# Substitutions in a minibinder against endonuclease NucS

Target, endonuclease NucS from Bifidobacterium animalis subsp. lactis: MRIIVADCCAEYTGRLSASLPLAKRVLLIKADNSLLIFSEIGSYKPLNWMLSPCTIKDITPQDADDDPATPTPEKIIRVQSTKTNDVLEVTLQHIYSDETHDLGTDPGLRKDGVEDHLQRYLAEQIERIGEGAKLVRREYPTAIGPVDIMAIDADGTHVAIEIKRHGGIDGVEQLTRYCELLNRDPLLAPVRGIFAAQTITPQAQVLAKDRGFDCLLLDYDDMKGTDDGALRLF

Starting binder, 70 residues: SLEEYEETAERLLDAAVKFFKKNGVEAMEAANAIQVVYHILDANKNTSDIYEALDYLYEEFGFTLEDFNQ

The site spanned strands, loops and helices of NucS. Binder helix 1 gathered E10, L13, D14 and V17 around target loop residue R15. Helix 2 lay across the strands bearing target Y12 and W49 and reached the K83 loop, while helix 3 met a helical patch around target I169, D170 and Q203.

All structures and binding changes described here were computed, with nothing measured at the bench. Each candidate was made from the best design so far, called the template, and compared with it. Substitutions always refer to the binder.

1. M28I/N32V was predicted to impair binding. In helix 2 of the template, M28 rested against target Y12, A18, S19, L20 and N48, and binder N32 hydrogen-bonded to target N48 and the backbone of L47 and W49. The candidate could not be placed reliably on NucS. Both new side chains were beta-branched, a shape that helices tolerate poorly, and valine had no amide for hydrogen bonding, so either substitution may have been responsible.

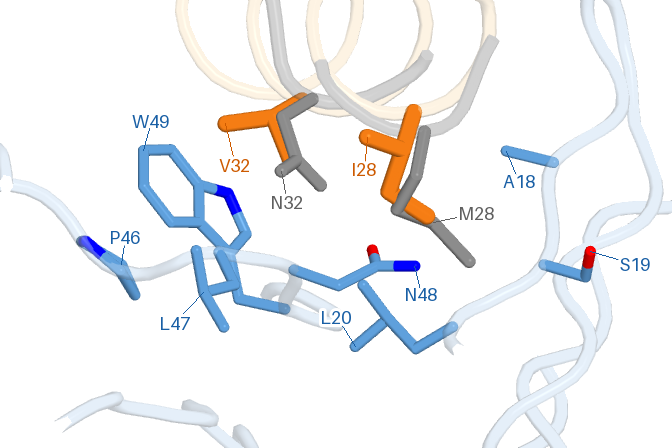
M28I/N32V near target A18, S19, L20, L47, N48 and W49, with old side chains in gray, new ones in orange and target residues in blue. Each close-up shows one of several predicted models, with close polar atoms joined by dashes; the discussion ignores those that don't recur across predictions.

2. L13W/V36M underperformed in silico. Binder L13, in helix 1, had leaned on target R15, and binder V36, in helix 2, on target W49. The larger replacements may have crowded these contacts, but no dependable model of the complex emerged to show it.

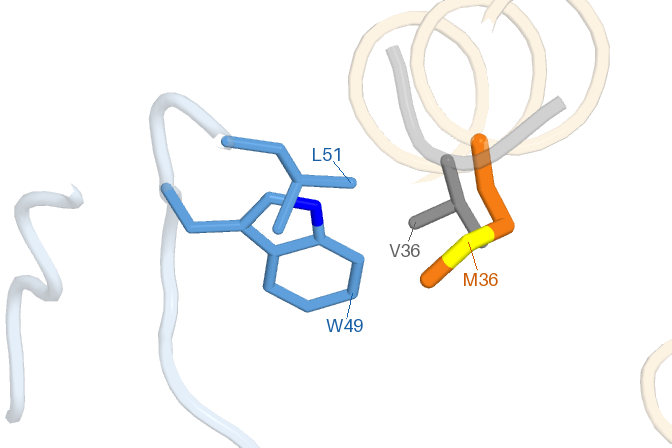
V36M beside target W49 and L51.

3. With E10M/M28S, predicted affinity decreased. Methionine could not reproduce the salt bridge from binder E10 to target R15, and serine was probably too short to cover the strand surface under binder M28. The binder's placement became uncertain. Both candidates that replaced M28 had now fared worse, suggesting a need for its long, flexible side chain, although each carried a second substitution.

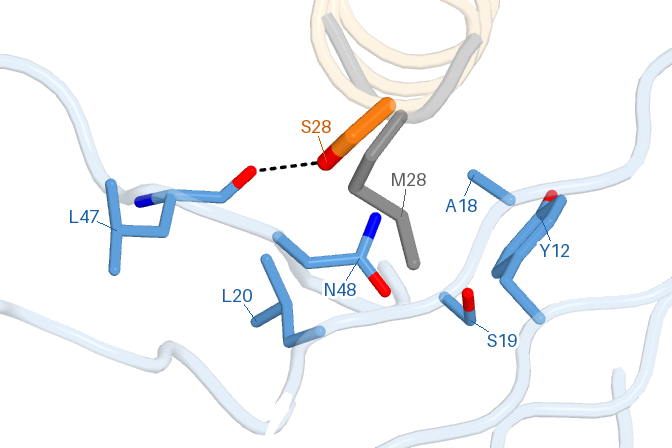
M28S with target Y12, A18, S19, L20, L47 and N48.

4. N32L/Y38E left predicted binding about the same, and the template was kept. Binder L32 traded the asparagine's hydrogen bonds for packing against target Y12, N48 and W49. Farther along helix 2, Y38 had lain against target K83 and T84. The glutamate still touched T84 and formed a salt bridge with target R15, but sat near the negative charge of target D86. Elsewhere, the binder gained packing on target L16 and lost some on W49, so gains and costs may have cancelled.

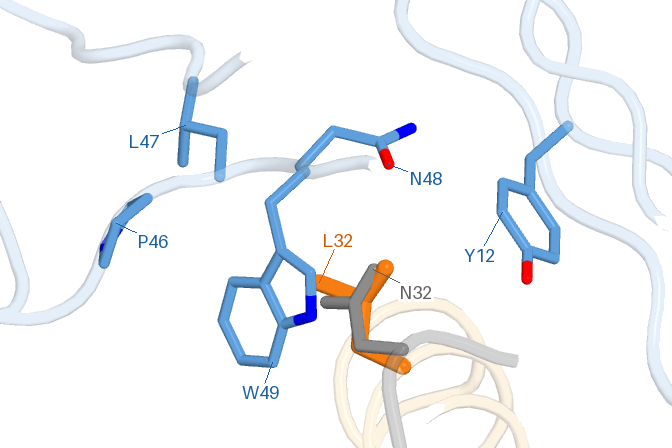
N32L among target Y12, P46, L47, N48 and W49.

5. Q35I/Y38M gave a predicted loss. Binder Q35, in the middle of helix 2, had nestled against target Y12, W49 and M50 while hydrogen-bonding to Y12 and the backbone of W49 and L51. The candidate had no trustworthy bound arrangement. Isoleucine's branch near the backbone may have suited this spot poorly, though the removal of binder Y38 could also have contributed.

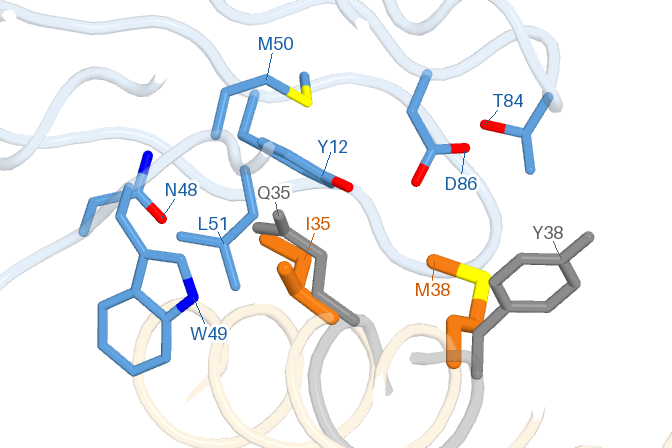
Q35I/Y38M with target Y12, W49, M50, L51, T84 and D86.

6. D42W/T47D/Y51M made little difference in silico and was not carried forward. Binder W42 lost the aspartate's salt bridge to target K83. In helix 3, M51 lost the tyrosine's packing on target I169, D170 and E173, while binder position 47 had no lasting contact before or after. The unchanged outcome suggested that the lost contacts were dispensable in this template.

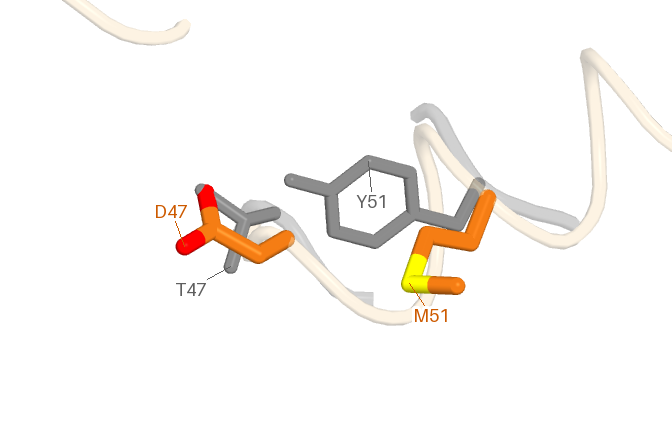
Y51M and T47D, with the old binder laid onto the new pose and no target residue near enough to draw.

7. For A31F/Q35I/S48N, predicted affinity fell. The small binder A31 in helix 2 had sat against target Y12, whereas binder S48 in helix 3 only grazed target D170. No reliable complex was obtained. Phenylalanine may have been too bulky at position 31, but Q35I had also appeared in an earlier loss, and the effects could not be separated.

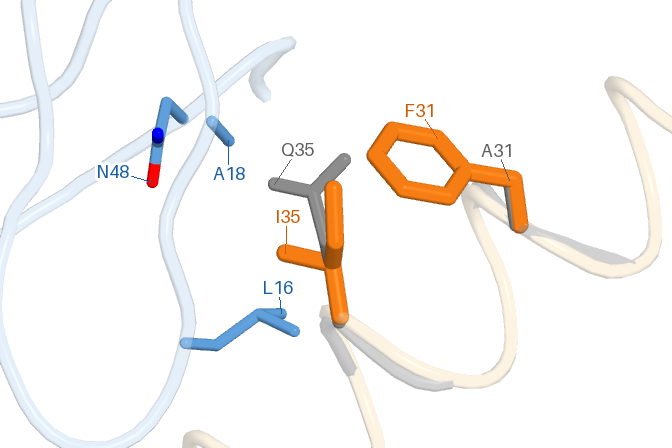
Q35I and A31F near target L16, A18 and N48, with the old binder laid onto the new pose.

8. Y38R/H39E was predicted to improve binding and became the template. Binder R38 kept the contact with target T84, gave up K83 and approached the like-charged target R15. Binder E39 rested on target L51, as the histidine had. Binder A31 picked up target L16, while binder M28 and N32 each lost some contact. These changes offered no clear explanation for the gain.

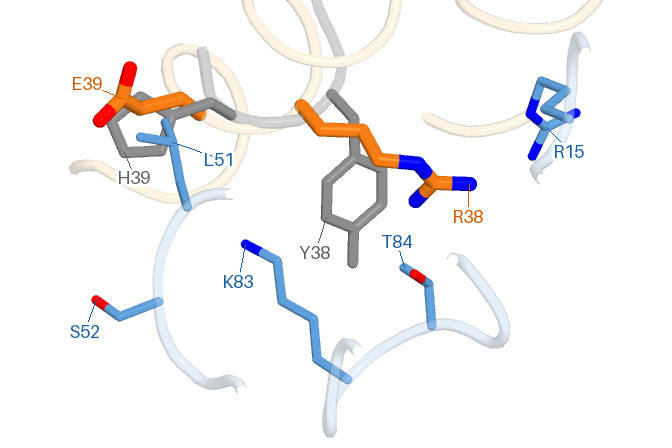
Y38R/H39E with target R15, L51, S52, K83 and T84.

9. A31V outperformed the template in silico and was adopted. Where the alanine had touched target L16, the valine reached Y12, L16 and S17. The binder shifted, bringing its A27 against target A18 and breaking the contacts of binder I34 with target R15 and binder E60 with target K45. As the only substitution, A31V accounted for the gain, probably because a little more nonpolar bulk filled the space between the target's strands and loop.

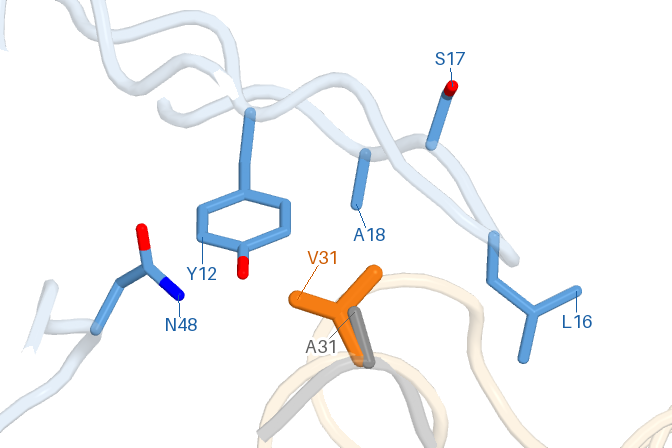
A31V among target Y12, L16, S17, A18 and N48.

10. L2S/A27P/Q35L brought a predicted gain, and all three substitutions were carried forward. Binder L35 preserved the packing on target Y12 and W49 without the glutamine's hydrogen bond to the W49 backbone. Binder P27 only brushed target S17 and A18, and binder position 2 made no persistent contact. Leucine plausibly suited its aromatic neighbours, and proline may have steadied the start of helix 2, but no new contact explained the result.

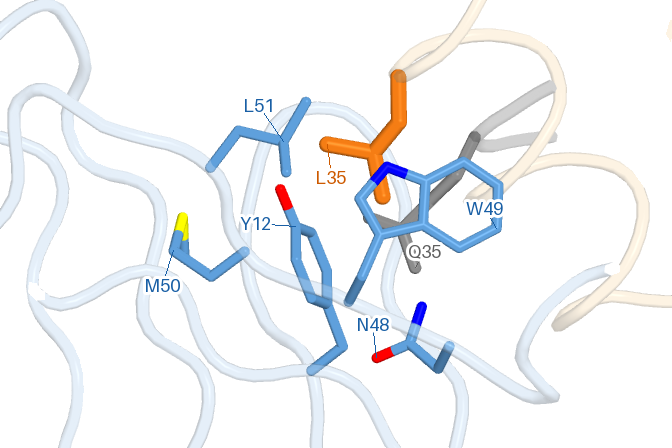
Q35L beside target Y12, N48, W49, M50 and L51.

11. P27A/V31A/R38Y decreased predicted affinity. Binder A31 retained target Y12 but no longer reached L16 or S17, while binder position 27 stayed marginal. In the shifted pose, binder Y38 hydrogen-bonded to target R15 and D86, and helix 3 gained contacts too. These additions did not rescue the candidate. Losing the valine was a likely cause, given candidate 9, although the other reversions may have mattered.

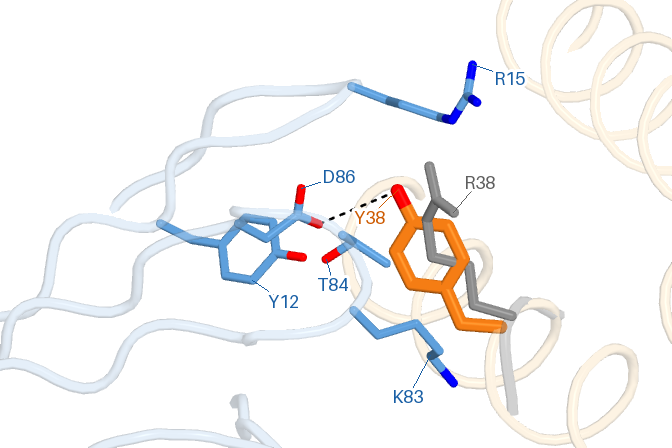
R38Y with target Y12, R15, K83, T84 and D86, the old binder laid onto the new pose.

12. With T47D/E66D, predicted affinity increased slightly, and the candidate became the template. Neither position, in helices 3 and 4 respectively, touched NucS consistently before or after. The binder moved, however, so that its S48 hydrogen-bonded to target D170 and its Y51 settled against target I169 and D170. The small benefit was therefore presumably indirect.

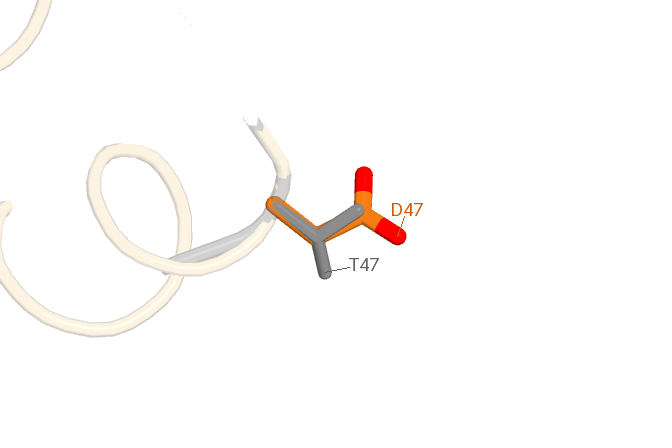
T47D, with the old binder laid onto the new pose and no target residue within drawing range.

13. P27D/L54M performed about as well as the template in silico and was set aside. Like the proline, binder D27 only skimmed target S17 and A18. In helix 3, M54 just reached target Q203, while binder Y58 and L65 lost their contacts with that residue. Neither new side chain engaged NucS closely, which may explain the flat result.

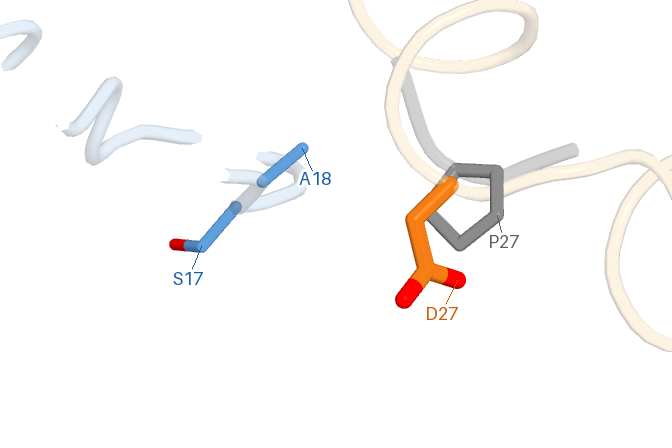
P27D next to target S17 and A18.

14. V36D produced no clear change in predicted affinity, so the valine stayed. Binder D36 still lay against target W49 and added a salt bridge to target K45. Helices 1 and 2 gained other contacts, but binder S48 and Y51 lost theirs at target I169 and D170. Closer engagement on one side of the site may have been offset on the other.

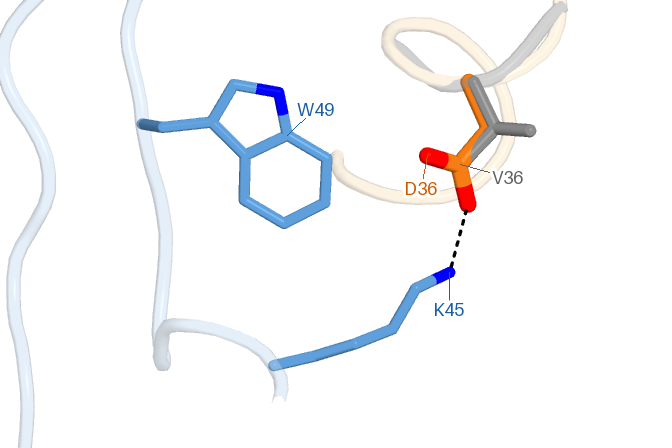
V36D with target K45 and W49, the old binder laid onto the new pose.

15. L35Q was roughly neutral for predicted binding, and the leucine was retained. The glutamine packed against target Y12 and W49 and restored the hydrogen bond to the W49 backbone, while binder S48 and Y51 lost contacts at target I169 and D170. Either side chain appeared to serve here, a reason not to credit Q35L alone for the gain in candidate 10.

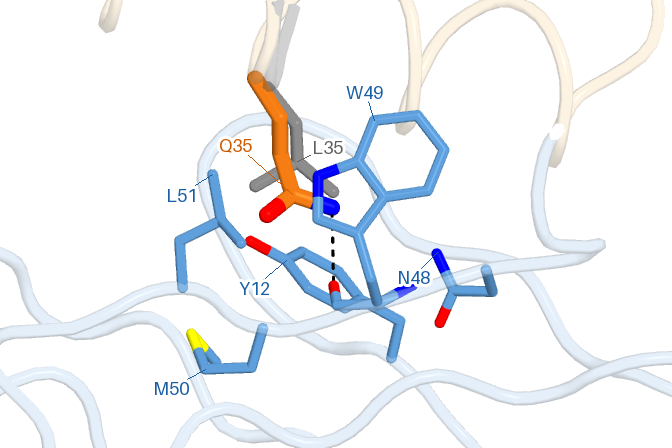
L35Q beside target Y12, N48, W49, M50 and L51.

The best design overall was candidate 12, which carried L2S/A27P/A31V/Q35L/Y38R/H39E/T47D/E66D. It far outperformed the starting binder in silico, although its interface was predicted with only moderate confidence.

Final sequence: SSEEYEETAERLLDAAVKFFKKNGVEPMEAVNAILVVREILDANKNDSDIYEALDYLYEEFGFTLDDFNQ

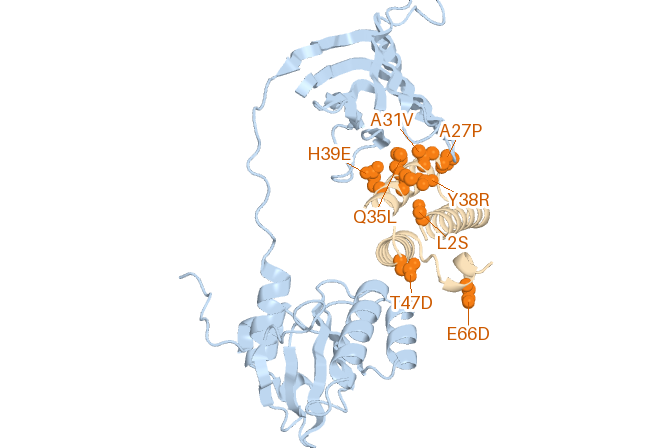
The whole final complex, with NucS in pale blue, the binder in pale orange and side chains that differ from the start as orange spheres.

The predictions favored a binder whose helix 2 fitted closely over target Y12, L16 and W49. The clearest preference was for valine over alanine at binder position 31. Around it, the best design had methionine at 28 across the target's A18–L20 strand, a hydrogen-bonding asparagine at 32, leucine at 35 and valine at 36. Glutamine at 35 and aspartate at 36 did about as well, and leucine at 32 was tolerated alongside Y38E. Binder R38 and E39 were favored as a pair, for unclear reasons.

On the flanks, the acidic binder E10 and D14 paired with target R15, supported by the nonpolar binder L13 and V17. Binder S48, Y51, D55, Y58 and L65 supplied hydrogen bonds and packing around target I169, D170 and Q203, though none of these flanking positions was tested alone. The predictions argued against isoleucine at 35, isoleucine or serine at 28, and, more tentatively, valine at 32 or much larger side chains at 13, 31 and 36. All of these cautions came from candidates with several substitutions.